Client: The target is the copper chaperone PCu(A)C from Derxia: MNRFRSLLAATLAAGLLAALPAARAQIRTHAPDPATGAGAAVSVEDAWVRATVPGQSATGAFLRITSPVPAKLVGVSSAIAASTDLHESVEEGGMKKMRPVAALDLPAGKTVSLAPGGWHVMFTGLKAPVTEGATVPLTLVIDDGKTRRNIEVNAQVRALTTPADGGHMQHQH

The starting minibinder is: SEYEKFLRRVISYIKNPKERAAAERILEKYVREGKVKGKKPPTPEQEFAAGPLADEAEEEAANQ

In silico complex, binder last:
């Protein structure tokens, strides 16, 4: 027996009243995209920025990002620097190169990692020191082919010597 | 060189003394290999690359 009740228009009265108390928290249900009504939730994890020393004018941000649908990361910005750009580091035969990247593909359901030695956010012309323990606001621009959205992240500033994998106690001898 | 001076400044801000000593040894190797010559200030790419030097120093210190 099929229990699909959307055909009865009762979905508007019953679904909204009976299910709403817990399910309508804006954080959990992701409010419908007012422009298209079809926006997909993009998640960002482990956003961080490497701390700077006095006189340093550039640093990087790193994060992991997952889109449930095919999308592109087409822009980054932050108020901490004169310029904020996507870059790629490649290492070929002991030679390191960096080049700007206009957009980063986000295949559906795959976590894309921005990490040292790979893709990263580059801050150039830093306006102030980036101090361990602070947070850096970062805006990501995501384009899924239908809508373009801004995603706000607060990246944690980490020490100069930041372990690659968290949760493991390092040996300091 | 201006790049070497920058890298020495980065090393002086490493809090762990074993990591700092490892970073100093790595920098001395770079100097011997001629990788830090020049009078130009470090480029943004070179400033970014100081992070990987610090990470290498942490790994080396952890192996002791």
């Amino acid at each position: 027996m099929n229990r699909f009740r959307s055909l009865l228009a009762a979905t508007l009265a019953a679904g909204l009243l009976a299910a709403l108390p817990a399910a309508r928290a804006q954080i959990r249900t992701h409010a419908p995209d007012p422009a298209t009504g079809a926006g997909a939730a993009v998640s960002v994890e482990d956003a961080w920025v490497r701390a700077t020393v006095p006189g340093q004018s550039a640093t990087g941000a790193f994060l992991r990002i997952t889109s449930p649908v095919p999308a592109k990361l087409v822009g980054v910005s932050s108020a901490i620097a004169a310029s904020t750009d996507l870059h790629e580091s490649v290492e070929e035969g002991g030679m390191k190169k960096m080049r700007p990247v206009a957009a980063l593909d986000l295949p559906a359901g795959k976590t894309v990692s921005l990490a040292p030695g790979g893709w990263h956010v580059m801050f150039t012309g830093l306006k102030a020191p980036v101090t361990e323990g602070a947070t850096v606001p970062l805006t990501l621009v995501i384009d899924d082919g239908k809508t373009r959205r801004n995603i706000e992240v607060n990246a944690q500033v980490r020490a100069l010597t930041t372990p690659a994998d968290g949760g493991h106690m390092q040996h300091q001898h | 060189s201006e790049y070497e001076k920058f890298l020495r400044r980065v090393i002086s801000y490493i809090k762990n003394p074993k990591e700092r000593a490892a970073a100093e040894r790595i920098l001395e190797k770079y100097v011997r290999e001629g990788k830090v010559k020049g009078k130009k200030p470090p480029t943004p790419e070179q400033e970014f690359a100081a992070g990987p030097l610090a990470d290498e120093a942490e790994e080396e210190a952890a192996n002791q």

All structures and binding effects here are predicted by computation, with no experimental measurements behind them.

What does Y13T+A54F do to the binder?

Consultant: Y13, on helix 1, rests against target V53 and P54, while A54, on helix 3, meets target L160 and T161. The variant scores below the starting design, which remains the template. F54 keeps the same partners, but T13 only grazes the target. Losing the aromatic cover over target V53 and P54 is a plausible cause, though F54 may contribute.

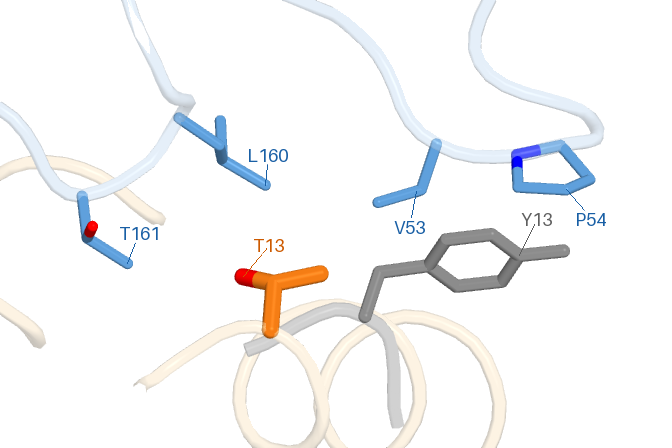
Y13T beside target V53, P54, L160 and T161, with the old side chain gray, the new one orange and target residues blue. Only one of the repeated predictions is pictured each time, with dashes for its possible hydrogen bonds; the text goes by what most predictions agree on, which may be fewer bonds.

Client: What about E58R on helix 3?

Consultant: E58 lies against target T161 and P163. Predicted affinity is essentially unchanged, so the template stays. R58 keeps both contacts and hydrogen-bonds to the T161 backbone, while binder E19 loses its hydrogen bond to that residue. The gain and loss may cancel.

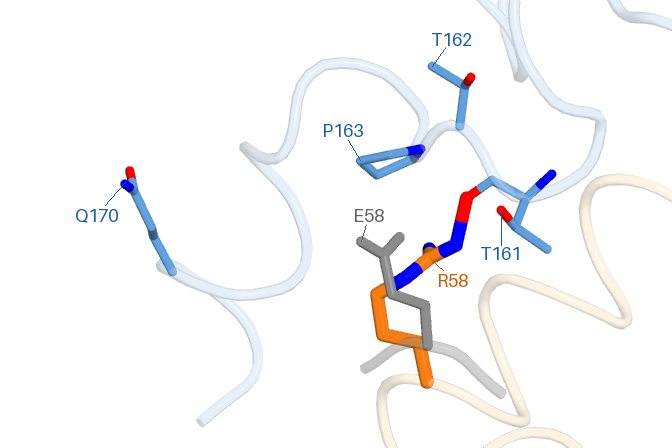
E58R near target T161, T162 and P163.

Client: And F6Q+D55S?

Consultant: F6, on helix 1, touches target Q56, and D55, on helix 3, forms a salt bridge with target R50. The pair is computed to be strongly unfavorable, and no reliable complex emerges. Serine lacks the charge and glutamine the ring, so either loss could be responsible.

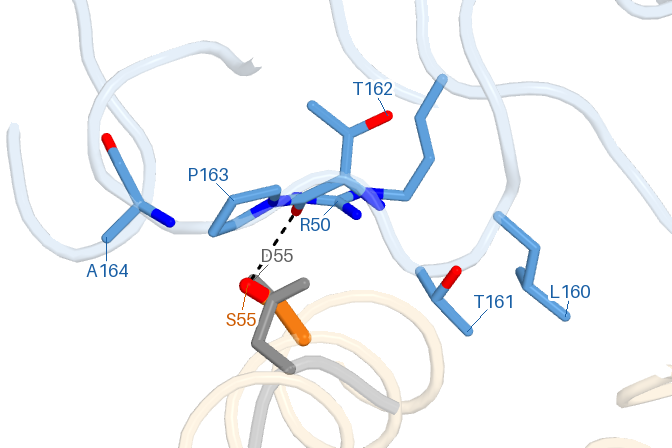
D55S near target R50 and L160 through A164.

Client: How does E47S fare?

Consultant: E47, on helix 3, packs against target Q56 and hydrogen-bonds to target S57 and the backbone of S57 and A58. Predicted affinity decreases sharply, and the binder's placement becomes uncertain. Serine is probably too short to replace a carboxylate that accepts several hydrogen bonds at once.

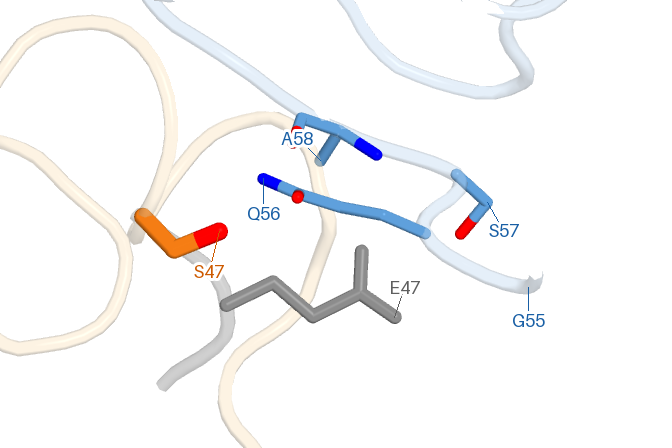
E47S laid onto the template's pose, beside target G55 through A58.

Client: What happens with K18Y+A61R?

Consultant: Neither K18, on helix 2, nor A61, on helix 3, touches the target consistently. The variant is expected to hurt binding. The new residues make no lasting contact either, but binder D55 loses its bridge to target R50, and binder V10 leaves target L160. The contacts do not explain how these effects arise.

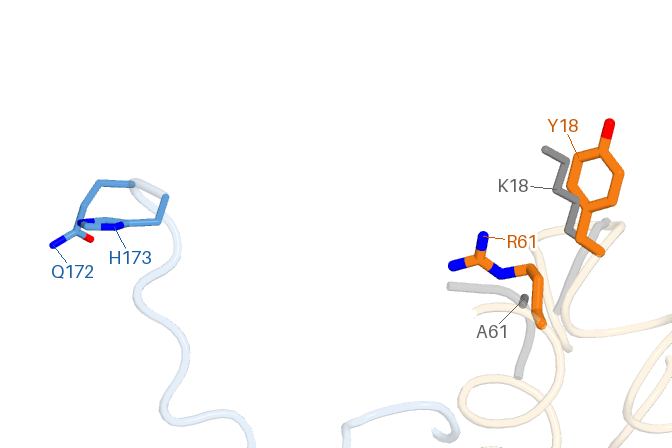
K18Y+A61R with target Q172 and H173.

Client: And P44Y+E45Y on helix 3?

Consultant: P44 sits against target T124, and E45 against target M98. This variant scores far below the template and has no dependable binding pose. Two large rings may crowd these target strands, or losing proline may disturb the start of the helix.

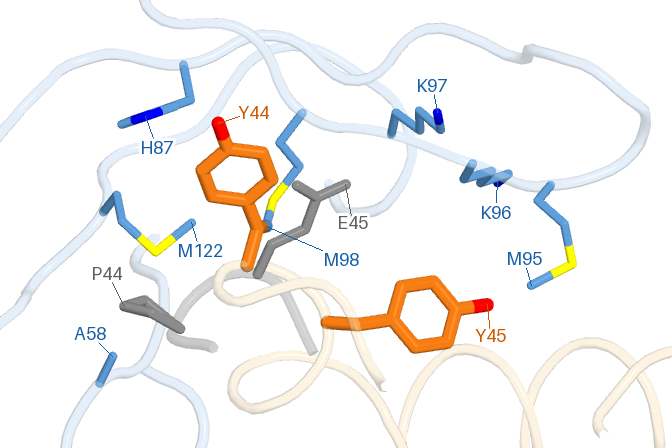
P44Y+E45Y near target A58, M98 and M122.

Client: What does P52F do?

Consultant: P52 lies within helix 3 and has no stable target partner. Predicted affinity increases greatly, and this variant becomes the template. F52 packs against target K96 and P116, and the pose shifts. Binder N16 gains a hydrogen bond to the target P163 backbone, binder E19 gains one to target T162, and binder K35 reaches target M95, although binder K15 loses its salt bridge to target E132. The ring probably covers unused surface, and removing a mid-helix proline may also help.

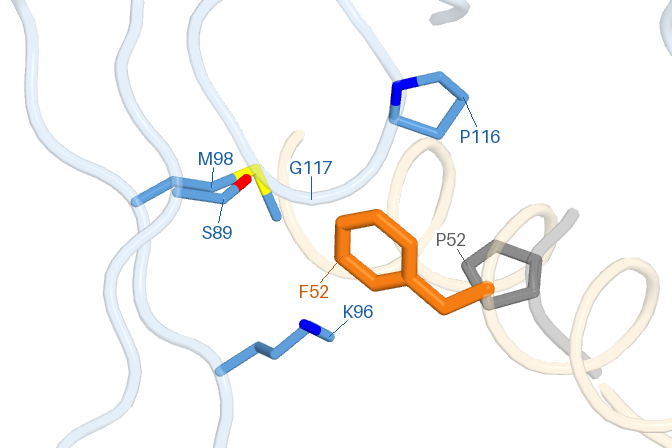
P52F near target S89, K96, M98 and P116.

Client: What about D55P+E58L?

Consultant: In this template, D55 pairs with target R50, and E58 touches target T162 and H171. The combination is computed to be very unfavorable. P55 meets target T162 and P163, and L58 also meets P163, but the salt bridge is gone, as are the new hydrogen bonds from binder N16 and E19. Losing the charge pair and putting proline inside a helix are likely costs, though neither mutation is isolated.

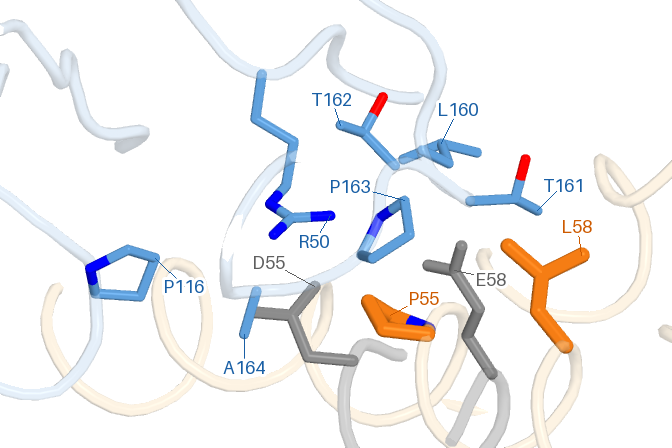
D55P+E58L near target R50, T162 and P163.

Client: How about P44I?

Consultant: P44 still rests on target T124. The variant scores below the template. I44 keeps that contact and adds target A58, while binder V10 loses target L160. Proline often suits the first turn of a helix, which may matter more here than extra contact.

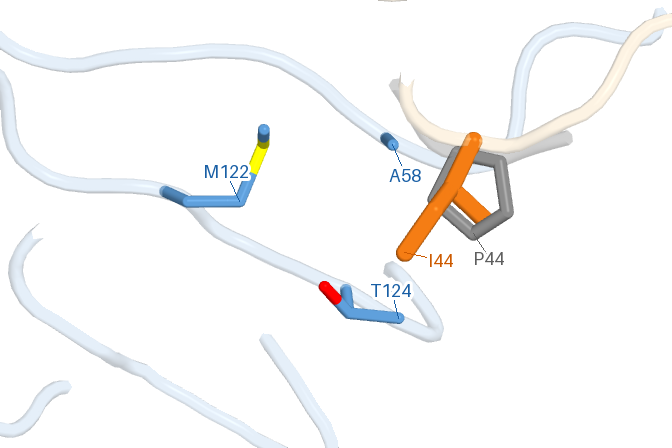
P44I beside target A58, M122 and T124.

Client: And I14S?

Consultant: I14, in the loop after helix 1, leans on target T161. The mutation is expected to hurt badly, and the binder can no longer be placed with confidence. A small polar residue probably removes hydrophobic packing that supports the interface, the binder's own fold, or both.

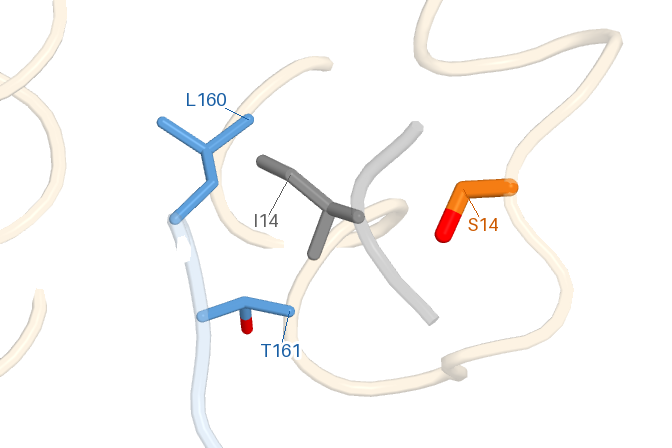
I14S laid onto the template's pose, beside target L160 and T161.

Client: What comes of F52N+D55E?

Consultant: F52 covers target K96 and P116, and D55 pairs with target R50. Predicted affinity decreases. E55 preserves the salt bridge and touches target P116, whereas N52 only brushes R50 and P116. That suggests the ring offers something beyond replacing proline, although D55E may share the blame.

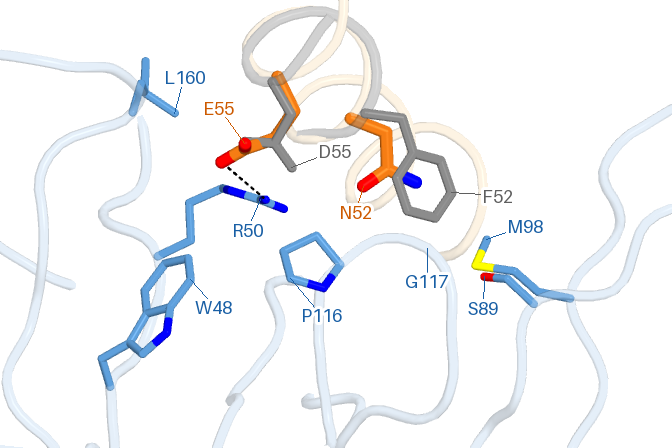
F52N+D55E near target R50, M98 and P116.

Client: And E45L+E47A?

Consultant: E45 now lies against target M98 and M122, and E47 holds its hydrogen bonds to target S57 and A58. The variant scores far below the template. In a shifted pose, L45 touches target A14 and M122, while A47 touches target A58 and makes a backbone hydrogen bond to target Q56. Losing the glutamate's hydrogen bonds is the likeliest cause, given the E47S result.

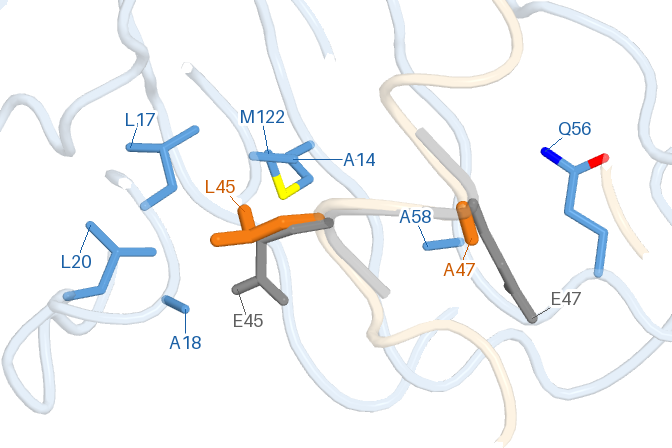
E45L+E47A with the old binder laid onto the new pose, near target A14, Q56, A58 and M122.

Client: What does K29R+A54L do?

Consultant: K29, on helix 2, has no regular contact with the target, and A54 touches target L160. The pair is computed to be favorable, and both mutations enter the template. R29 finds no steady partner, and L54 stays on target L160, while contacts from binder V10 to target L160 and binder F52 to target P116 drop out. Leucine may fill that hydrophobic site better than alanine, but the gain cannot be assigned to either mutation.

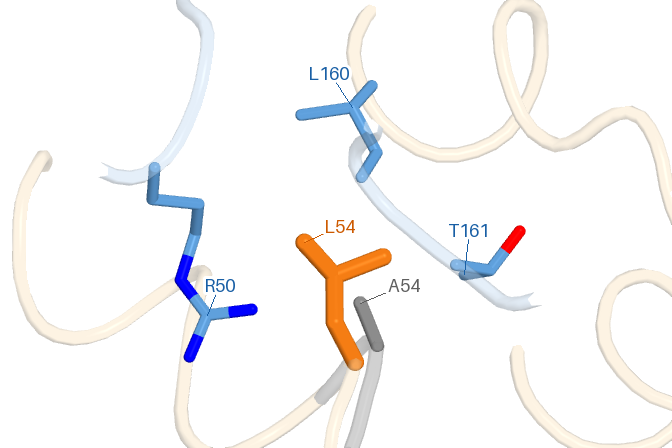
A54L near target R50, L160 and T161.

Client: How does F48M+L54I compare?

Consultant: F48, on helix 3, lies across target T59, G60, F62, M98, H120 and M122, and L54 meets target L160. The change is expected to hurt. M48 keeps those partners except F62, and I54 still meets L160. A flat ring may fit this strand surface better than flexible methionine, and beta-branched isoleucine may suit the helix less well than leucine.

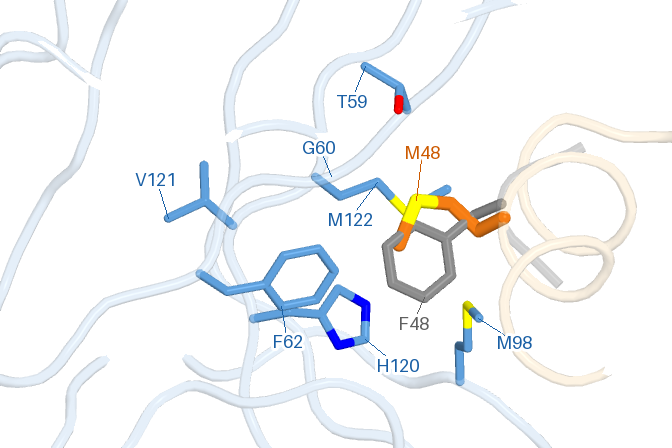
F48M against target G60, F62, M98, H120 and M122.

Client: What about Y30W+E58A?

Consultant: Y30, on helix 2, lacks a consistent target contact, and E58 touches target T162. This variant scores above the template and replaces it. W30 has no steady partner either, A58 sits against target T161, and binder N16 and E19 lose hydrogen bonds to target T162. The contacts leave the gain unexplained. Alanine may stabilize helix 3, or tryptophan may improve the binder's internal packing.

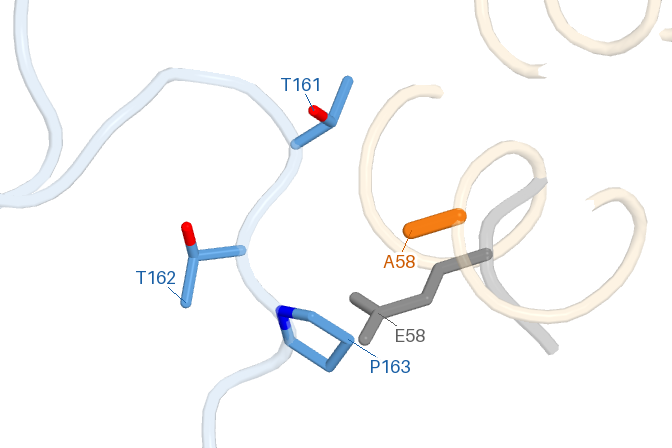
E58A beside target T161, T162 and P163.

Client: And E47F+G51D?

Consultant: E47 hydrogen-bonds to target S57 and A58, while G51, a turn further along helix 3, scarcely reaches target R50. Predicted affinity decreases steeply. F47 packs along target Q56, S57 and A58, and D51 forms a salt bridge with R50. As with serine and alanine at binder position 47, the missing carboxylate is the probable cost, and the added contacts apparently cannot repay it. The effect of G51D alone is unknown.

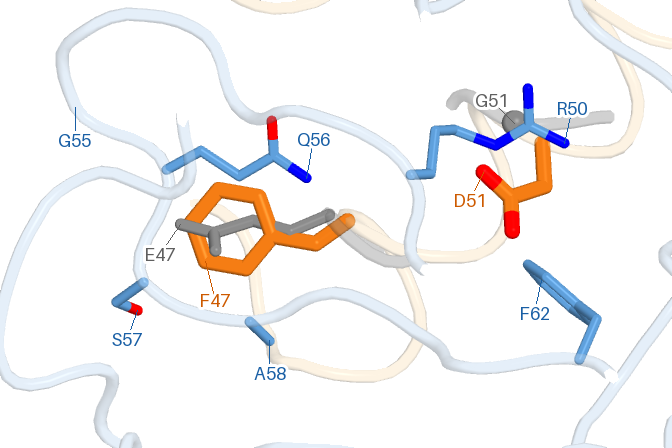
E47F+G51D near target R50, Q56, S57 and A58.

Client: Which design comes out best overall?

Consultant: The one carrying K29R+Y30W+P52F+A54L+E58A. It scores far above the starting design, and its interface is predicted with confidence. Its sequence is: SEYEKFLRRVISYIKNPKERAAAERILERWVREGKVKGKKPPTPEQEFAAGFLLDEAAEEAANQ

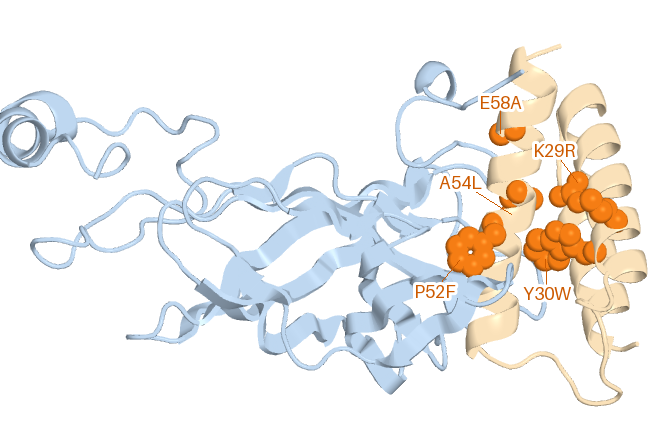
The final complex, with the target pale blue, the binder pale orange and side chains that differ from the start as orange spheres.

Client: So what does this target want from a binder?

Consultant: The predictions favor an interface built around helix 3. Binder E47 supplies a carboxylate for target S57 and A58, F48 lays a ring over the strands around target F62, M98 and M122, and F52 adds another against target K96 and P116. Single mutations support positions 47 and 52 most clearly. Paired mutations give weaker support for F48, for leucine at 54 against target L160, and for an acidic residue at 55 facing target R50.

Elsewhere on the binder, the predictions favor proline at 44 and hydrophobic I14 against target T161, and probably aromatic F6 and Y13 along the target loop from V53 to Q56. Position 58 is more permissive, accommodating arginine or alanine.

They argue against replacing E47, trading hydrophobic contact residues for small polar ones, placing tyrosines at both 44 and 45, or having proline in the middle of helix 3. Extra contacts alone do not ensure higher predicted affinity, especially when they come at the expense of those anchors.